# Fitting a minibinder to a Gemmata RelE/ParE toxin

The starting design was a 70-residue minibinder with three helices, and it had no reliably predicted way of sitting on its target, a RelE/ParE family toxin from a type II toxin-antitoxin system of Gemmata. Every structure and outcome here was computed, and nothing was measured in a lab.

Target sequence: MSAVVSPAAQADTMAIALWYDQQPGRYGTAFNEAVRSAIRAISDAPRQFPPAEDAPTGREFREYFIERFQRRVIYQVRGEDVLVVAVIHSSRRPGAWHRNLPADPPSETT

Starting binder sequence: MLTKKERRFLEAFEIFSQANGGKPPTAKDLKEIVREARKALPTESERRAVLKNLKKLVKNYPRIKKEAKQ

Computed backbone of the complex, before any changes:
């Protein structure tokens, strides 16, 4: 099983970690490690976690919830592969992540 | 010589490089990361503050990467 992280999800994580480092507590490193752990858990058992309730039809999207930071890690299951497409706050509007979805294969080859 | 922000940026970026087969970022990847980051934060003031720092970090990525290996 291999996981790929989209530029949108990379951007989400980088922006949030920088934001946490500007806040009291400076939790940017802890946030990065939580995302790393989430990606590892997703890669280990991609169908272990629940479907994303706000997902568009026709594609298999699931989510890992980072409880400490209240973030949803949204990923698409593509057969034996996984594509992480967003890392968003649980309070964001349903479907806020739809605009950033990469096309289905072969977009992974680039 | 890396600042704390530079170190944070590199840590986050390396998480995704390792997941993506260890490929270094292209100029297209870096440009897309800046474009997408404005969507990650809920308010305009948070976006403005973070995006300024992120754009600087992305622009300086070659230097940051090089210094991290020293």
């Amino acid at each position: 099983m291999s996981a790929v992280v989209s530029p949108a999800a990379q951007a989400d994580t980088m922006a949030i970690a920088l934001w946490y480092d500007q806040q009291p507590g400076r939790y940017g490193t802890a946030f990065n490690e939580a995302v790393r752990s989430a990606i590892r858990a997703i890669s280990d058992a991609p169908r272990q976690f629940p479907p994303a309730e706000d997902a568009p039809t026709g594609r298999e999207f699931r989510e890992y919830f980072i409880e400490r930071f209240q973030r949803r890690v949204i990923y698409q299951v593509r057969g034996e592969d996984v594509l992480v497409v967003a890392v968003i706050h649980s309070s964001r509007r349903p479907g806020a992540w739809h605009r950033n979805l990469p096309a289905d294969p072969p977009s992974e080859t680039t | 010589m890396l600042t704390k922000k530079e170190r944070r940026f590199l840590e986050a970026f390396e998480i995704f490089s390792q997941a993506n087969g260890g490929k270094p970022p292209t100029a297209k990847d870096l440009k897309e990361i800046v474009r997408e980051a404005r969507k990650a934060l809920p308010t305009e003031s948070e976006r403005r503050a973070v995006l300024k720092n992120l754009k600087k970090l992305v622009k300086n990525y070659p230097r940051i990467k090089k210094e991290a290996k020293q």

Each candidate added a few changes to the reference, meaning the best design so far. Changes always refer to the binder.

## The binder's helices

The Glu32Leu + Lys39Pro candidate's predicted affinity for the target decreased. Neither it nor the starting design had a dependable placement, so contacts could not explain the result, although proline may have disturbed helix 2. The starting design remained the reference.

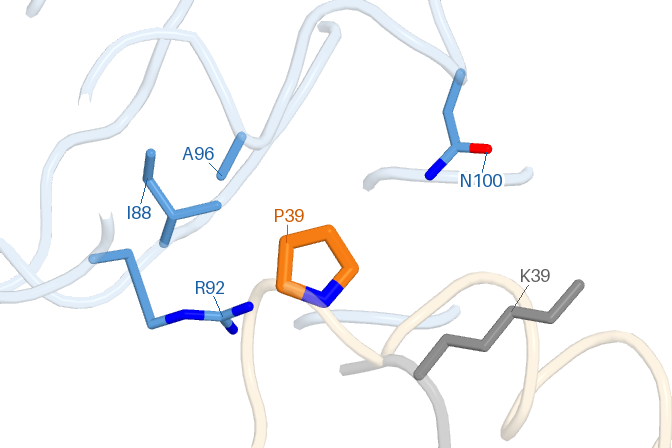
Lys39Pro near target Ile88, Arg92, Ala96 and Asn100, with the old binder laid onto the new pose, the old side chain gray, the new one orange and target residues blue. Each close-up shows one of several predicted models, with close polar atoms joined by dashes; the description keeps to bonds found in a majority of the models.

Given Phe16Gln + Glu36Arg + Glu46Asp, modelled binding dropped. The changes touched every helix and removed an aromatic ring from the first, but the placement stayed uncertain, leaving no contacts to interpret.

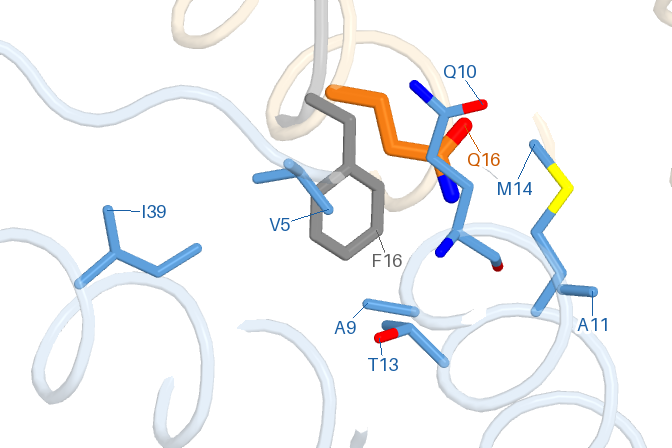
Phe16Gln with target residues including Val5, Gln10, Thr13 and Met14.

For Phe13Val + Ile33Val + Thr43Asp, the interface was predicted to bind far better, and a definite pose emerged. Binder Val33 rested against target Pro7, Gln10 and Ala11, binder Val13 grazed target Met14, and binder Asp43 had no consistent partner. Smaller side chains at 13 and 33 may have let the helices settle onto the target, though no change was tested alone. This candidate became the reference.

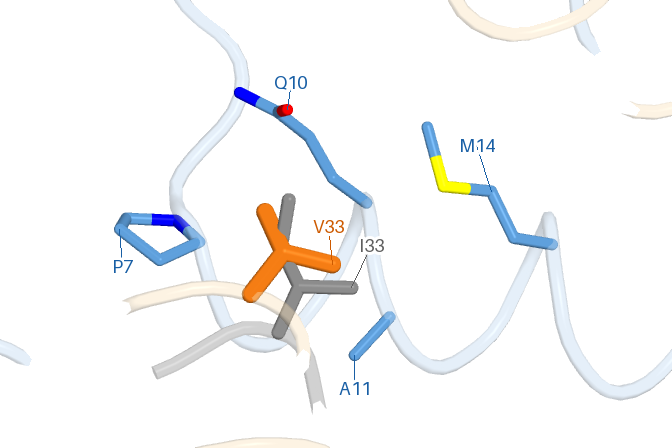
Ile33Val beside target Pro7, Gln10, Ala11 and Met14.

## Along the target helix bearing Met14

Predicted engagement of the target by Glu46Gln + Val50Leu + Leu54Phe waned sharply. Binder position 46 lost its hydrogen bond to target Trp19. At 50, valine had lain against target Ala15, Leu18 and Trp19, whereas leucine kept only Leu18. Position 54 still met target Met14. Helix 3 may have had little room for extra bulk.

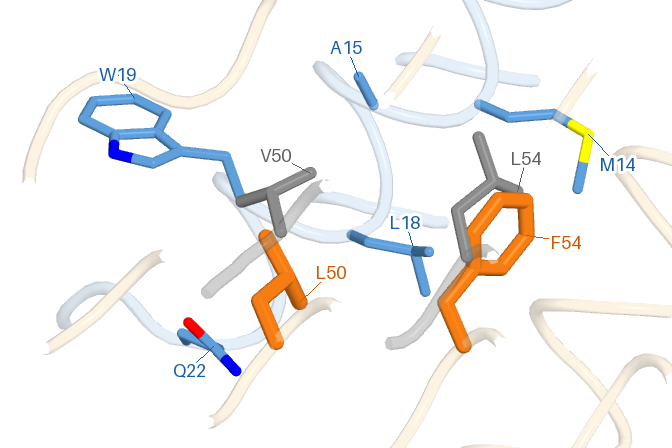
Val50Leu + Leu54Phe with target Met14, Ala15, Leu18, Trp19 and Gln22.

The Glu11Lys + Glu32Arg candidate's computed affinity decreased greatly, and the pose shifted. Binder Glu11 had hydrogen-bonded to target Thr29 and Asn32, while lysine, which cannot accept such bonds through its charged tip, found no lasting contact. Binder Arg32 reached beyond target Pro7 to Ala8 and Ala11, apparently without compensating.

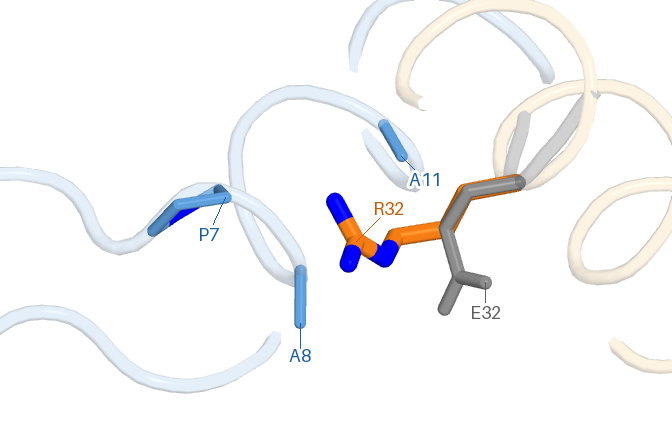
Glu32Arg near target Pro7, Ala8 and Ala11, with the old binder overlaid on the new pose.

## Helix 1 and its neighbours

With Lys5Glu + Gln18Glu, predicted binding rose. Binder Gln18 had hydrogen-bonded to target Arg36, and glutamate formed salt bridges with target Arg36 and Arg40, a natural match for that positive patch. Position 5 stayed against target Leu18. Elsewhere, binder Glu44 paired with target Arg92, and binder Arg47 with target Asp12. Better charge pairing plausibly explained the gain, and both changes were carried forward.

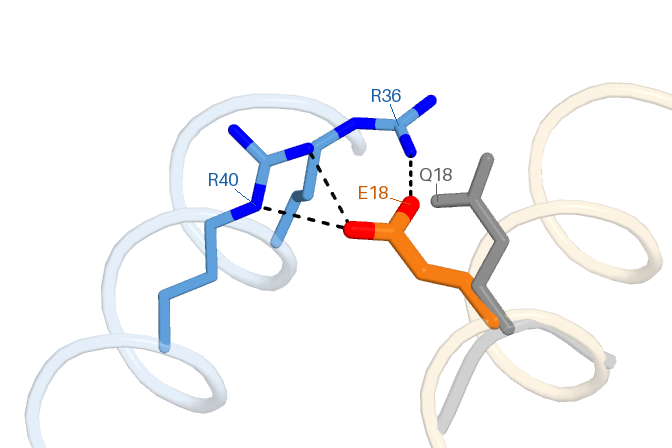
Gln18Glu beside target Arg36 and Arg40.

For Glu5Asp + Phe16Leu, the modelled interface bound worse. The ring of binder Phe16 had covered target Val5, Gln10, Thr13 and Met14, and leucine no longer reached Thr13 or Met14. Binder Asp5 also brought its negative charge close to target Asp21. Either thinner packing or repulsion could have contributed.

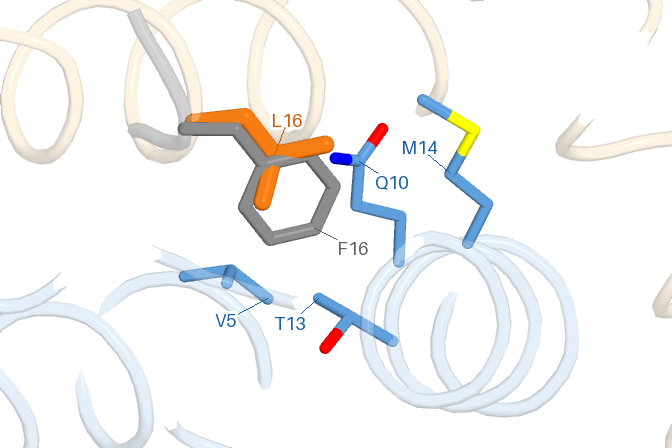
Phe16Leu among target Val5, Gln10, Thr13 and Met14.

Engagement by Arg8Asn + Leu30Phe + Arg47Met was predicted to weaken greatly. Asparagine at 8 made hydrogen bonds but gave up arginine's salt bridge to target Asp21, and methionine at 47 could not pair with target Asp12. Position 30 lost its faint touch on target Met14. Leaving these aspartates without positive partners was probably costly.

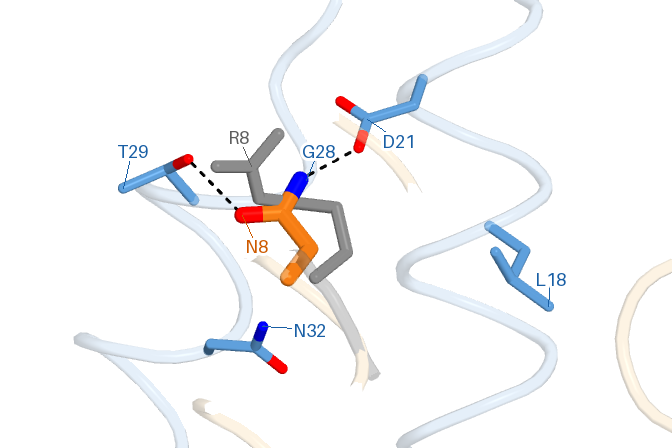
Arg8Asn with target Leu18, Asp21, Gly28, Thr29 and Asn32.

The expected affinity of Phe9Gly + Ala49Met + Leu57Ile decreased steeply. Glycine removed most of the packing that binder Phe9 had made with target Met14, and isoleucine at 57 let go of target Leu18. Position 49 merely traded a brush with target Trp19 for one with Gln22. Lost hydrophobic cover was a likely cause, perhaps compounded by glycine loosening helix 1.

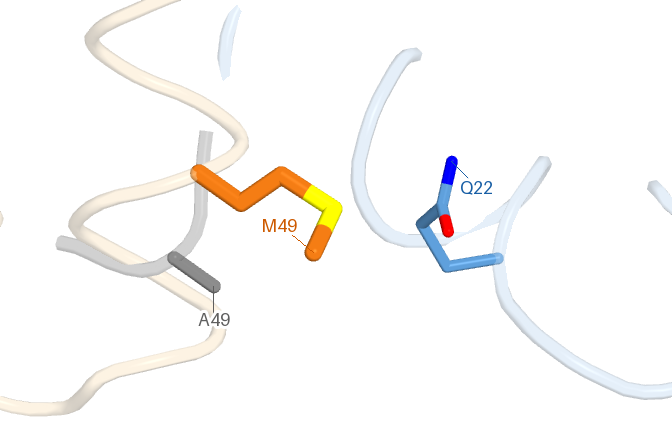
Ala49Met near target Gln22, with the old binder superimposed on the new pose.

Given Phe16Leu + Glu32His, computed binding dropped a long way. Leucine again fell short of target Thr13 and Met14. Histidine stayed on target Pro7, although binder Val33 lost its contact there. With the earlier Phe16Leu candidate, this suggested that the ring mattered, though the change was never isolated.

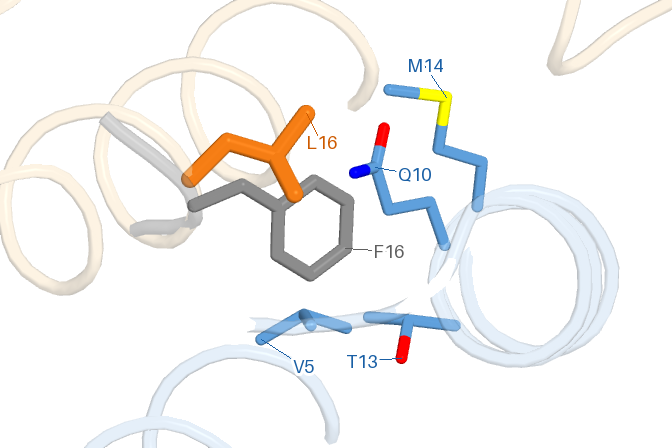
Phe16Leu beside target Val5, Gln10, Thr13 and Met14.

For Glu11Ser + Glu46Gly + Asn53Ile, the interface was predicted to bind far worse. The shorter serine lost glutamate's hydrogen bonds to target Thr29 and Asn32. Glycine at 46 gave up packing on target Trp19 and a salt bridge to target Arg71. New contact between binder Ile53 and target Leu18 seemed a poor return for those losses.

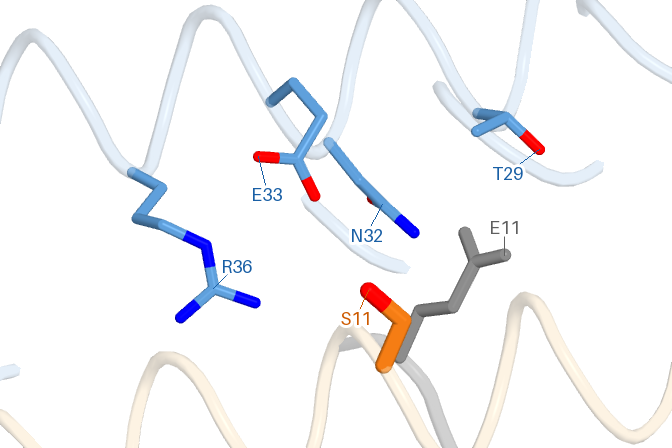
Glu11Ser with target Thr29, Asn32, Glu33 and Arg36.

## The binder's loops and target Arg92

Modelled engagement by Glu44His + Ser45Pro intensified. Histidine replaced glutamate's salt bridge to target Arg92 with a hydrogen bond, and its neighbours rearranged. Binder Asp43 gained a backbone hydrogen bond to target Arg92 and a salt bridge to target Arg99, while binder Glu46 left target Trp19 and Arg71 for Arg92. Position 45 had no regular contact before or after, but proline often suits the start of a helix and may have steadied this corner. Both changes entered the reference.

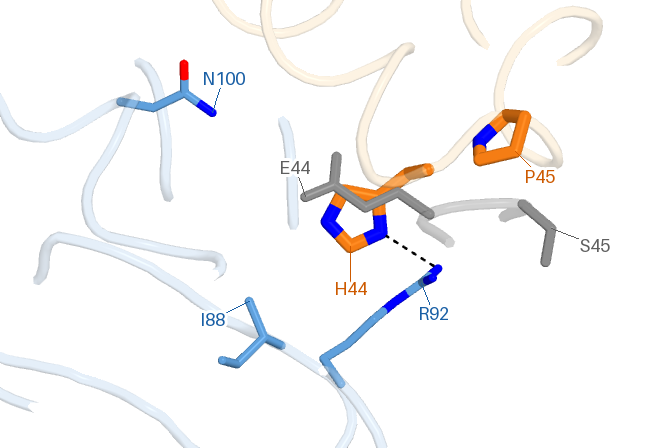
Glu44His + Ser45Pro near target Ile88, Arg92 and Asn100.

The Asn20Ile + His44Asp candidate's predicted affinity decreased drastically, and it could no longer be placed reliably. Binder Asn20 had only skimmed target Val4, while binder His44 had leaned on and hydrogen-bonded to target Arg92. Both changes lay in loops and may have altered how the helices were arranged, but there were no new contacts to judge by.

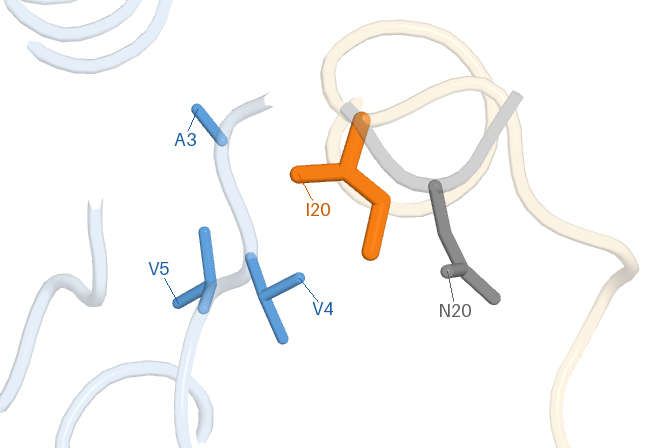
Asn20Ile beside target Ala3, Val4 and Val5.

## Salt bridges and the packing around target Met14

With Arg8Lys + Glu18Asp, predicted binding fell sharply, even though both charges were preserved. Lysine kept the salt bridge to target Asp21, but the backbone hydrogen bond to target Asn32 disappeared. The shorter aspartate paired with target Arg36 and missed Arg40. Reach and shape appeared to matter alongside charge.

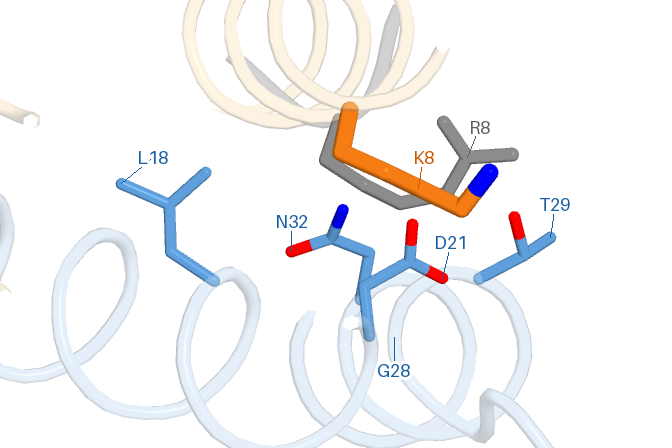
Arg8Lys with target Leu18, Asp21, Gly28, Thr29 and Asn32.

For Phe9Trp + Val33Ile + Leu54Met, the computed interface bound far worse. Each new side chain touched more of the target, with tryptophan adding Leu18, isoleucine Met14 and methionine Ala15. However, binder Glu18 lost target Arg40, and binder Glu36 lost target Ala8. Extra bulk in the middle may have disturbed the edges.

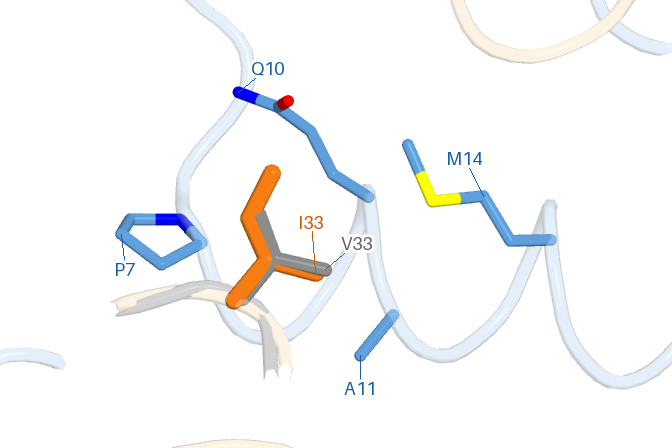
Val33Ile among target Pro7, Gln10, Ala11 and Met14.

Expected engagement by Phe16Tyr + Asp43Ile + Arg47Trp waned greatly. Of phenylalanine's partners, tyrosine kept only target Gln10, perhaps because its hydroxyl fitted poorly. Position 43 lost its salt bridge to target Arg99. Tryptophan at 47 spread over target Ala11, Asp12, Ala15 and Ile16, but offered that aspartate no opposite charge.

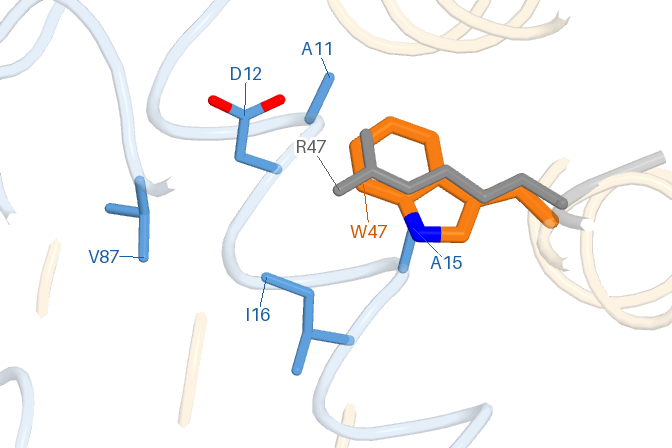
Arg47Trp with target Ala11, Asp12, Ala15, Ile16 and Val87.

The modelled affinity of Phe9Ala + Ala37Asp decreased steeply, and the binder shifted. Like glycine earlier, alanine at 9 scarcely reached target Met14. Position 37, previously just brushing target Ala11, gained a salt bridge to target Arg99 but sat near the like charge of target Asp12. Lost packing and repulsion were both plausible causes.

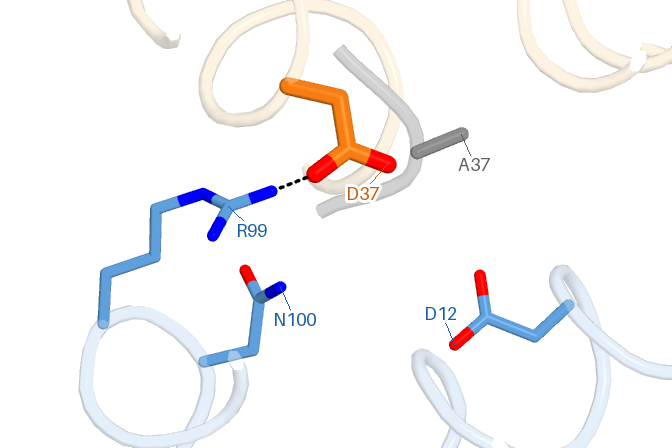
Ala37Asp near target Asp12, Arg99 and Asn100, with the old binder overlaid on the new pose.

Given Glu5Lys + Val33Ile + His44Lys, predicted binding stayed about level. Position 5 still rested on target Leu18, and isoleucine again added target Met14. Lysine at 44 exchanged the hydrogen bond to target Arg92 for a salt bridge to target Asp12, while remaining near that arginine's positive charge, so the effects may have cancelled. Val33Ile was tolerated in this company, suggesting that it alone had not caused the earlier drop. The reference was kept.

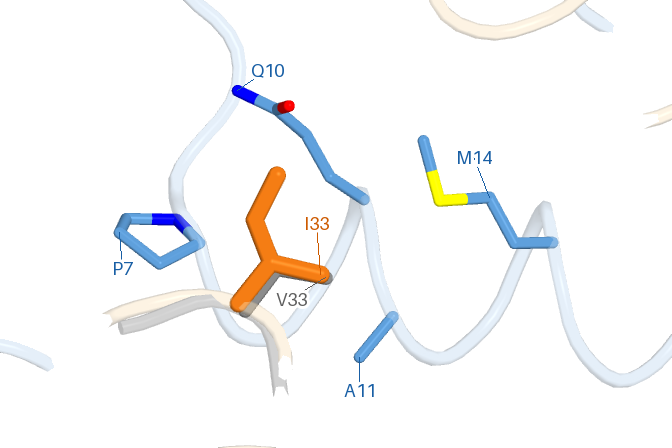
Val33Ile beside target Pro7, Gln10, Ala11 and Met14.

For Arg8Lys + Ala12Met + Ile15Asn, the interface was expected to bind far worse, and no dependable pose remained. In the reference, binder Arg8 had paired with target Asp21, binder Ala12 had sat against target Met14, and binder Ile15 had lain across target Asn32 and Arg36. Methionine may have crowded a tight spot while asparagine removed a nonpolar surface, but no contacts were available to confirm this.

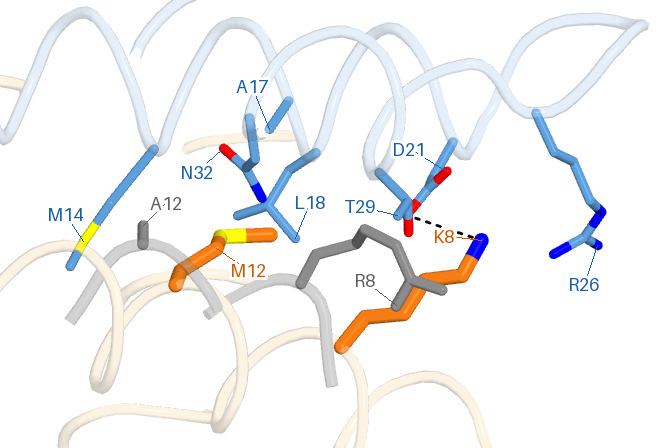
Arg8Lys + Ala12Met with target residues including Met14, Leu18, Asp21 and Asn32.

## What this target wants from a binder

The best design overall came from the Glu44His + Ser45Pro candidate and carried Lys5Glu + Phe13Val + Gln18Glu + Ile33Val + Thr43Asp + Glu44His + Ser45Pro. It was predicted to bind far better than the start, with a confidently modelled interface.

Final binder sequence: MLTKEERRFLEAVEIFSEANGGKPPTAKDLKEVVREARKALPDHPERRAVLKNLKKLVKNYPRIKKEAKQ

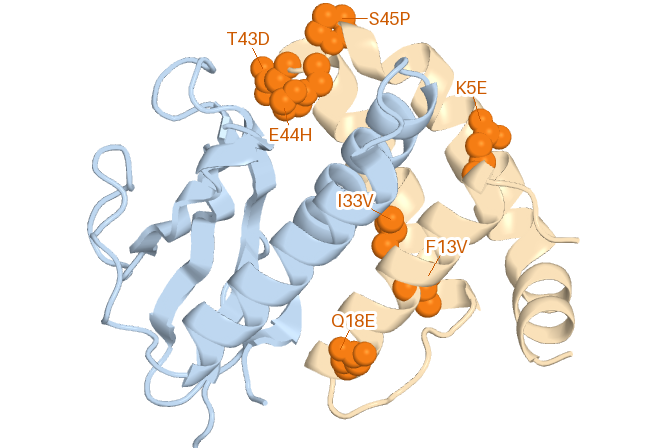
The whole final complex, with the target pale blue, the binder pale orange and side chains that differ from the start as orange spheres.

The predictions favored a closely fitted hydrophobic centre, although changes always came in groups, so each positional preference is an inference. Binder Phe9, Ala12, Phe16 and Leu54 gathered around target Met14, binder Val50 and Leu57 covered target Leu18, and binder Val33 sat by target Pro7. The preferred pattern was phenylalanine at 9 and 16, small side chains at 12 and 13, and moderate aliphatic ones at the other sites.

Around that centre, they favored polar side chains with matching charge and enough reach. Binder Arg8 and Arg47 met target Asp21 and Asp12, respectively, binder Glu11 hydrogen-bonded to target Thr29 and Asn32, and binder Glu18 spanned target Arg36 and Arg40. The binder's turn from Asp43 through His44 and Pro45 to Glu46 presented acidic groups to target Arg92 and Arg99.

The changes to avoid, by these predictions, were shrinking the central phenylalanines, crowding the packed face, and shortening, neutralizing or reversing the charged side chains at binder positions 8, 11, 18 and 47. Candidates that added packing while giving up those polar pairings were predicted to bind far worse.